User: Which surface of the Brachybacterium tail terminator does this 92-residue minibinder cover?

Target: MTKIIGAWPNTTRLLIAYLSDRTGLPVYSRRPDDGWQSVAPCIWVDRLPGPPSDGFSKTYTFDVEAFHDDLDELNSLVQMLEVYMFTLPSESDTTAHVDDVQCTAEFADVPADDVDLERQVGTFDITVRPHPLPQ

Starting binder: SLPEEVDEIFVLVQPPFSKRKKKRILRDFKRLAKELEAKYPEITVSVTEKPDSILVNIELVPELYANPTEEHMQILQDALNDFIAVVDAWAQ

The two are predicted to dock like this:
Amino acid sequence: MTKIIGAWPNTTRLLIAYLSDRTGLPVYSRRPDDGWQSVAPCIWVDRLPGPPSDGFSKTYTFDVEAFHDDLDELNSLVQMLEVYMFTLPSESDTTAHVDDVQCTAEFADVPADDVDLERQVGTFDITVRPHPLPQ
Amino acid sequence: SLPEEVDEIFVLVQPPFSKRKKKRILRDFKRLAKELEAKYPEITVSVTEKPDSILVNIELVPELYANPTEEHMQILQDALNDFIAVVDAWAQ
Repeated sequence: MTKIIGAWPNTTRLLIAYLSDRTGLPVYSRRPDDGWQSVAPCIWVDRLPGPPSDGFSKTYTFDVEAFHDDLDELNSLVQMLEVYMFTLPSESDTTAHVDDVQCTAEFADVPADDVDLERQVGTFDITVRPHPLPQ
Repeated sequence: SLPEEVDEIFVLVQPPFSKRKKKRILRDFKRLAKELEAKYPEITVSVTEKPDSILVNIELVPELYANPTEEHMQILQDALNDFIAVVDAWAQ
């Protein structure tokens, strides 16, 4: 009986840092305490459940959500978010090996319950290579 | 300790083992996974049967994904060490 030990990059933290840098907007992984109205325009990266890894690659599934009070500004923002998401593999370095990004649901309007904001959500799969661990 | 850029560890356990031994290992690993989750509330542990292997994942709970502390990383390491001790016992 043999074993292989590895680790996956913190893809949530990677995505937050990347989109924050590219957009200059706040990027959250959780709903803010004071609600979206208090922080908009902003981005929410929400990791969805996915299958376990196969030991060679892991695909992380995220909803990428954008909040804005102006619909035209929101449309411009999500167009740029799509570009940034597809550019992510070419921007990754050797410590966080993003192999691929696929859009599984294009950005679409979703009601922003409890707030007077425009909201769009797109769904993306990010595939990464493992980070080897010392024995 | 683990790098801060990590939120999930896997252990892929591969043959040689018989089909009967594989079923025992799966049962024991699922029991151990529950014990680890009880010992370390900051993690989830899953055990997945593969055709020629057993995959164990140890992951921080979702609320910790973006900002794990050094203590959280040590918890992942401790859970991994606990699990590896069991895997090494099965290798004998």

Reply: Its first strand pairs with the target's N-terminal strand, while other residues reach the target's Arg47, Lys58 and C-terminal loop. All structures and outcomes here are computed predictions, not measurements.

User: Judge the p.Phe10Gln variant: does binding drop?

Reply: Yes, predicted binding drops sharply. Phe10, on the binder's first strand, rests against target Gly6, Trp8, Gly55 and Pro130. Glutamine yields no reliable bound structure, plausibly because a flexible amide cannot replace that hydrophobic ring.

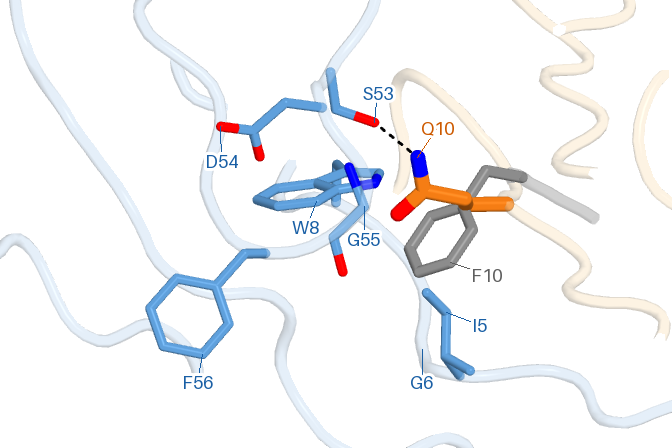
The p.Phe10Gln site, with the old side chain gray, the new one orange, and target residues including Gly6, Trp8 and Gly55 blue. In every panel, a dashed line is a polar contact in that particular model; the text counts only contacts that most of the models share.

User: Can I order p.Tyr65Leu without worrying about losing binding?

Reply: No, binding is predicted to drop. This binder loop position keeps its contacts with target Asn10, Thr12 and Arg47, though binder Trp90 leaves target Met1. Leucine may cover the arginine less well than a ring does.

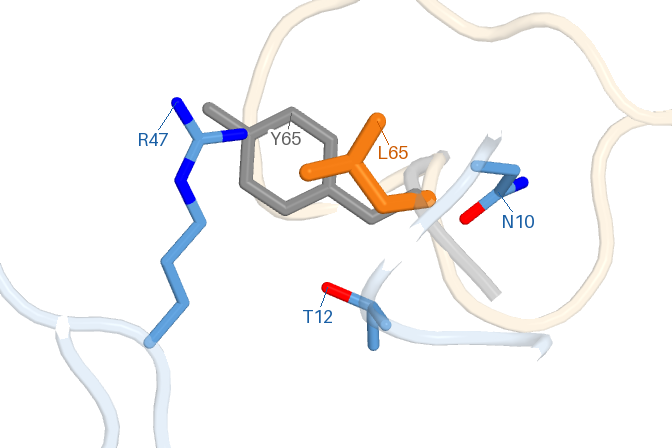
The p.Tyr65Leu substitution beside target Asn10, Thr12 and Arg47.

User: Determine whether binding rises after p.Phe10His + p.Gln14Ile.

Reply: No, it falls in the prediction. The original residues pair through their backbones with target Gly6 and Thr2, respectively, and the variant cannot be placed reliably. Histidine may be too polar here, but either substitution could be responsible.

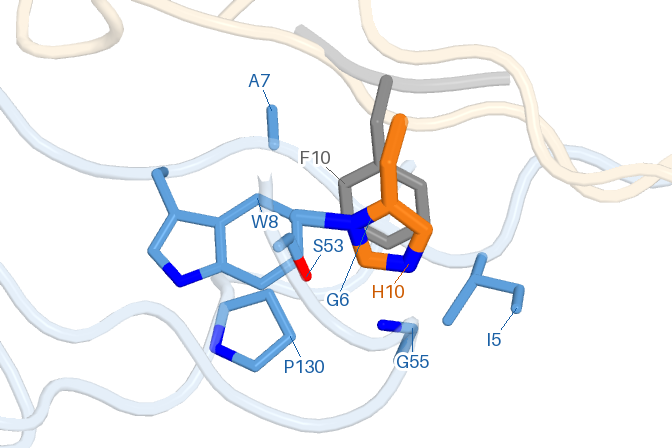
The p.Phe10His substitution near target Gly6, Trp8 and Pro130.

User: Relative to the parent sequence, is p.Ile9His + p.Val11Trp tighter or looser?

Reply: Much looser, as modelled. On the binder's first strand, Ile9 only grazes the target, while Val11 lies against target Ile5. No dependable complex emerges, so the bulkier pair may disturb strand pairing or the binder's fold.

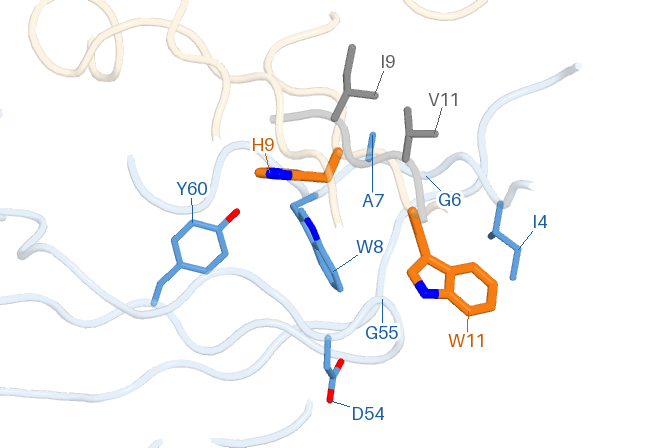
The p.Ile9His + p.Val11Trp variant laid onto the parent's pose, near target Ile4, Gly6, Ala7 and Trp8.

User: Comment on whether p.Ser46Thr favours or disfavours binding.

Reply: It strongly favours predicted binding, and this variant becomes the parent sequence. Serine, on the binder's second strand, has no stable target contact, whereas threonine brushes target Pro52. Binder Glu5 also gains a salt bridge to target Arg13. The light touch hardly explains so large an effect; perhaps beta-branched threonine steadies the sheet.

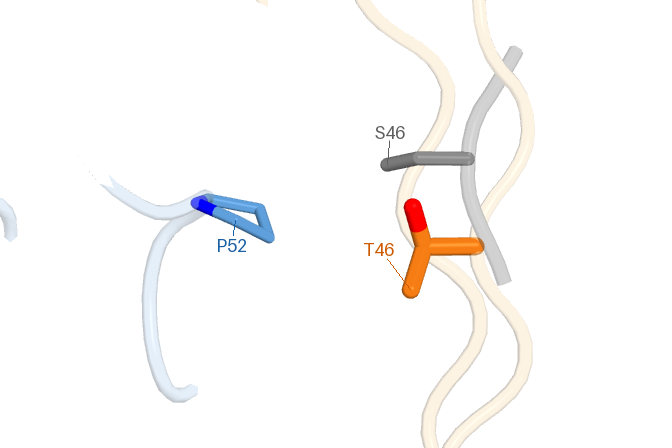
The p.Ser46Thr substitution beside target Pro52.

User: Judge p.Asp7Trp: does binding drop?

Reply: Yes, it is predicted to drop steeply. Asp7, on the binder's first strand, forms a salt bridge with target Arg47 and a hydrogen bond with target Tyr60. Tryptophan covers more surface but loses both, suggesting that charge pairing matters more here than bulk.

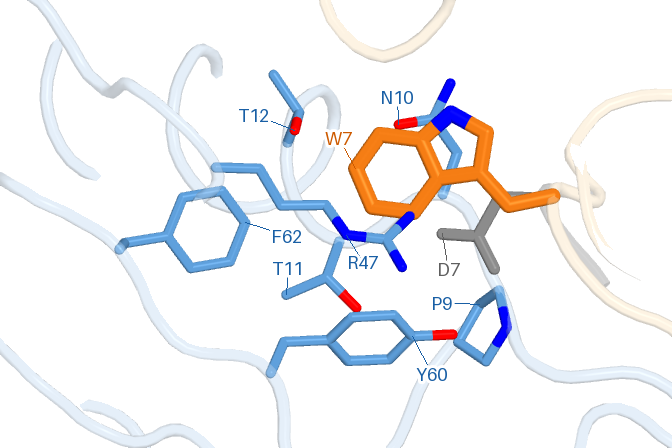
The p.Asp7Trp substitution among target Asn10, Arg47 and Tyr60.

User: Can I order p.Tyr65Trp without risking binding?

Reply: Yes, binding is expected to improve, and the substitution joins the parent sequence. Tryptophan stays against target Arg47 and reaches target Pro49, although the backbone hydrogen bond to target Asn10 disappears. Together with the leucine result, this suggests that a broad aromatic face suits the site.

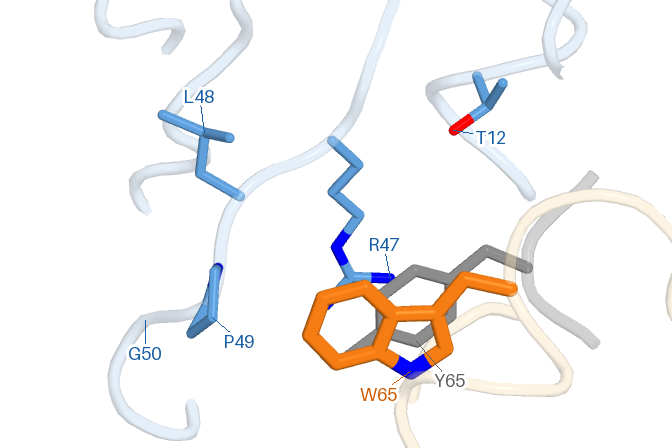
The p.Tyr65Trp substitution beside target Arg47 and Pro49.

User: Determine whether binding rises after p.Pro3Leu + p.Glu8His.

Reply: No, computed binding falls sharply. In the binder's opening loop, leucine only skims target Leu133, where proline sits snugly. On the first strand, histidine keeps the backbone pairing but loses glutamate's salt bridge to target Lys58 and hydrogen bonds to target Ser53. Either change could contribute.

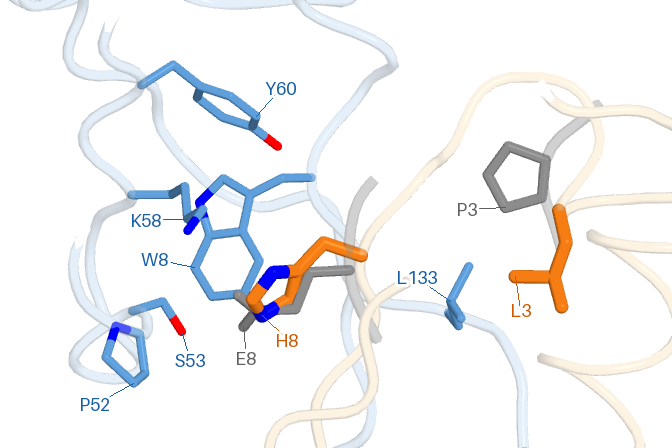
The p.Pro3Leu + p.Glu8His substitutions with target Trp8, Ser53, Lys58 and Leu133.

User: Is p.Glu5Asp tighter or looser than the parent sequence?

Reply: Neither; predicted affinity is about the same, so the parent stays. In the binder's opening loop, the shorter acid still pairs with the backbone of target Asn10 and forms the salt bridge to target Arg13.

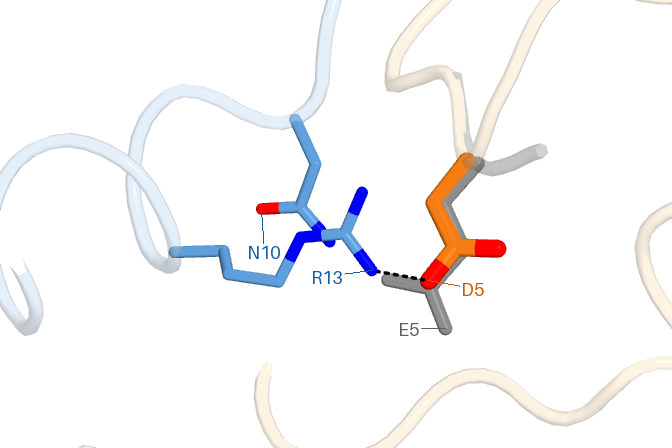
The p.Glu5Asp substitution beside target Asn10 and Arg13.

User: Comment on whether p.Ile25Leu favours or disfavours binding.

Reply: It does neither in the prediction and is not retained. This position on the binder's first helix goes from resting on target Met1 to grazing it, so close packing there seems dispensable.

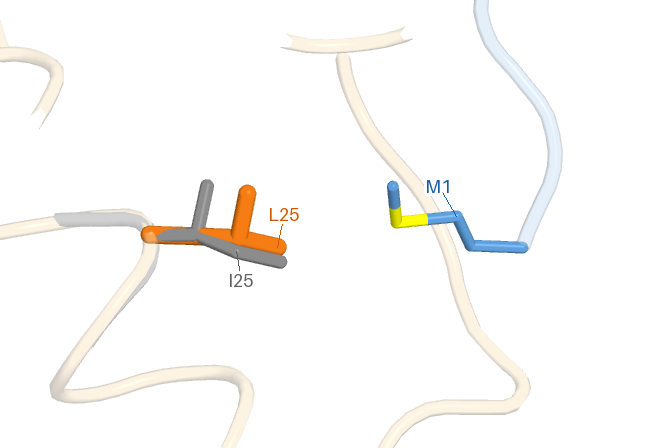
The p.Ile25Leu substitution near target Met1.

User: Judge p.Leu55Tyr: does binding drop?

Reply: Yes, modelled binding drops. On the binder's third strand, tyrosine trades leucine's contact with target Asp54 for one with Ser53 and a hydrogen bond to target Trp8. Meanwhile, target Arg47 and Tyr60 switch their polar contacts from binder Asp7 to Glu8, possibly a poorer arrangement.

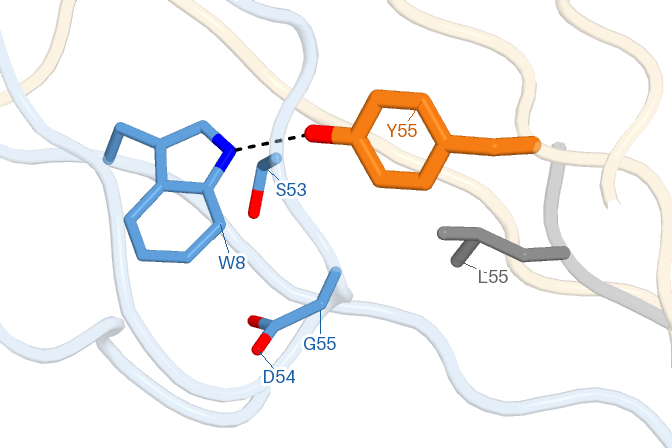
The p.Leu55Tyr substitution among target Trp8, Ser53 and Asp54.

User: Can I order p.Lys21Leu without losing binding?

Reply: Yes, binding is expected to hold steady, and the parent sequence is unchanged. From the binder's first helix, either side chain scarcely reaches target Met1, which may be why removing the charge matters little.

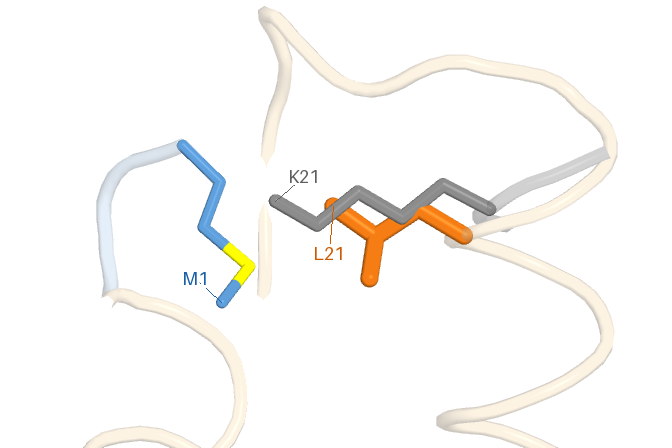
The p.Lys21Leu substitution near target Met1.

User: Determine whether binding rises after p.Glu5Asp + p.Ile9Val.

Reply: Yes, predicted binding rises, and both substitutions enter the parent sequence. Aspartate preserves the bonds to target Asn10 and Arg13, while valine settles against target Ala7, which isoleucine only brushes. Since p.Glu5Asp alone is neutral, the gain probably comes from valine, alone or in combination.

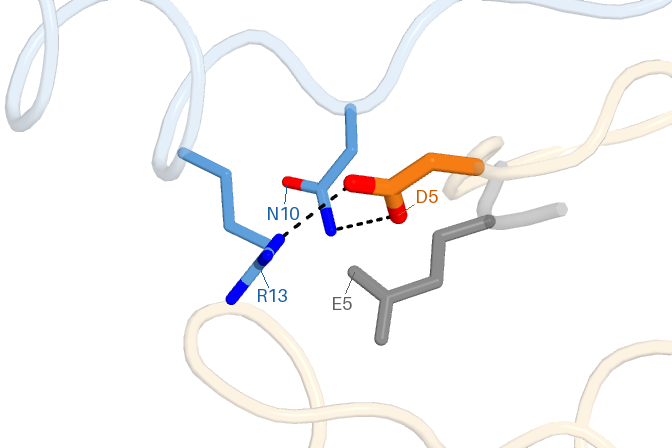
The p.Glu5Asp substitution of this pair, with target Asn10 and Arg13.

User: Relative to that parent sequence, is p.Asn57Leu tighter or looser?

Reply: Far looser, by prediction. Asn57, on the binder's third strand, lies against target Pro52 and hydrogen-bonds to the backbone and side chain of target Ser53. Leucine touches target Trp8 instead and cannot make those bonds, probably leaving the target loop less secure.

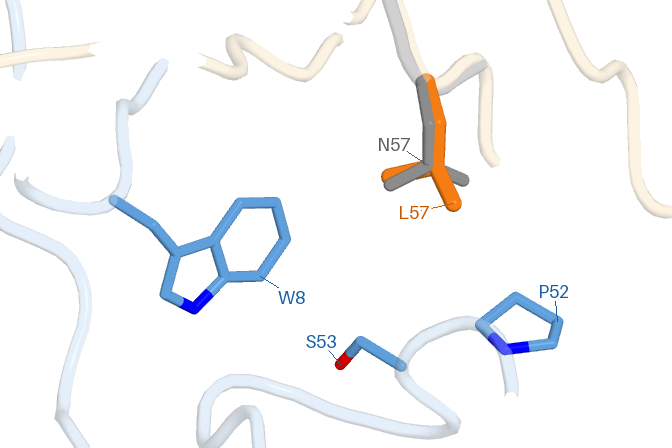
The p.Asn57Leu substitution among target Trp8, Pro52 and Ser53.

User: Comment on whether p.Glu8Phe favours or disfavours binding.

Reply: It strongly disfavours computed binding. Phenylalanine keeps the strand pairing but loses the salt bridge to target Lys58 and side-chain hydrogen bonds to target Trp8 and Ser53. Binder Asp7 also loses its bridge to target Arg47. As in the histidine-containing variant, a ring seems a poor substitute for the carboxylate.

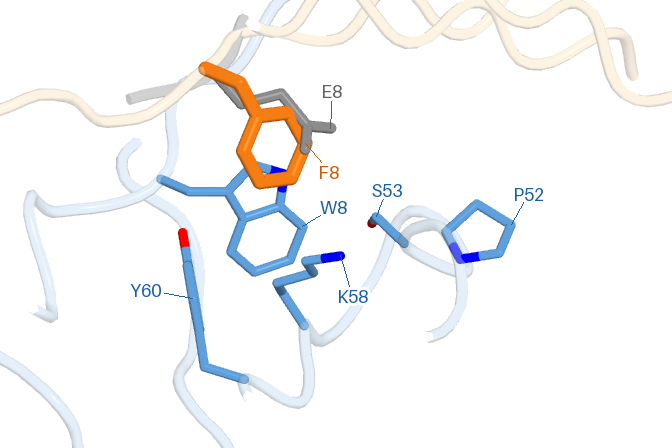
The p.Glu8Phe substitution among target Trp8, Ser53 and Lys58.

User: Judge p.Phe10Tyr: does binding drop?

Reply: No, predicted binding holds steady, and the parent keeps phenylalanine. Tyrosine preserves the ring's packing, including against target Trp8 and Pro130. Its added hydrogen bond to the backbone of target Gly55 may only repay the cost of taking the hydroxyl out of water.

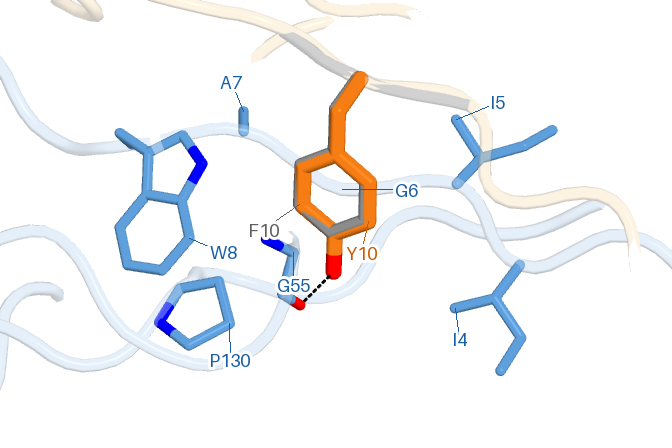
The p.Phe10Tyr substitution among target Trp8, Gly55 and Pro130.

User: Which variant ranks best overall?

Reply: The one carrying p.Glu5Asp + p.Ile9Val + p.Ser46Thr + p.Tyr65Trp. It is predicted to bind far better than the start, with a confidently modelled interface.

Its sequence: SLPEDVDEVFVLVQPPFSKRKKKRILRDFKRLAKELEAKYPEITVTVTEKPDSILVNIELVPELWANPTEEHMQILQDALNDFIAVVDAWAQ

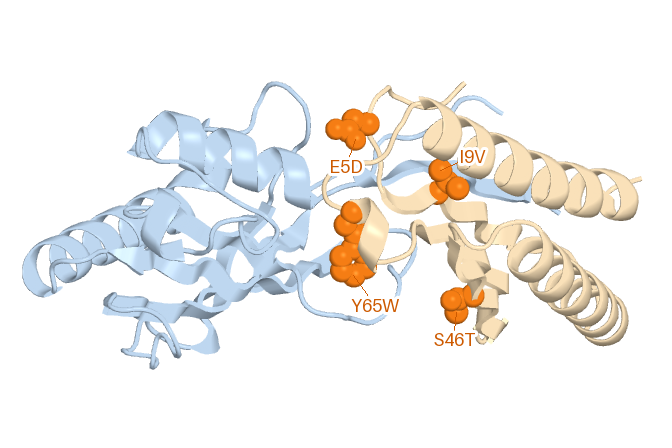
The whole final complex, with the target pale blue, the binder pale orange and side chains that differ from the start as orange spheres.

User: What does this target want from a binder?

Reply: The predictions favour a strand paired along the target's N-terminal strand, with phenylalanine or tyrosine at binder position 10 against target Trp8. They favour acids at binder positions 7 and 8, facing target Arg47 and Lys58, and accept either acid at position 5, facing target Arg13. Around these, the preferred binder residues are Asn57 for hydrogen bonds to target Ser53, Trp65 over target Arg47, Thr46 in the sheet and probably a compact Val9. Binder positions 21 and 25 tolerate leucine without benefit.

They argue against glutamine at binder position 10, leucine at 65, tyrosine at 55, and enlarging 9 and 11 together. They also strongly disfavour trading the polar contacts at 7, 8 or 57 for hydrophobic packing.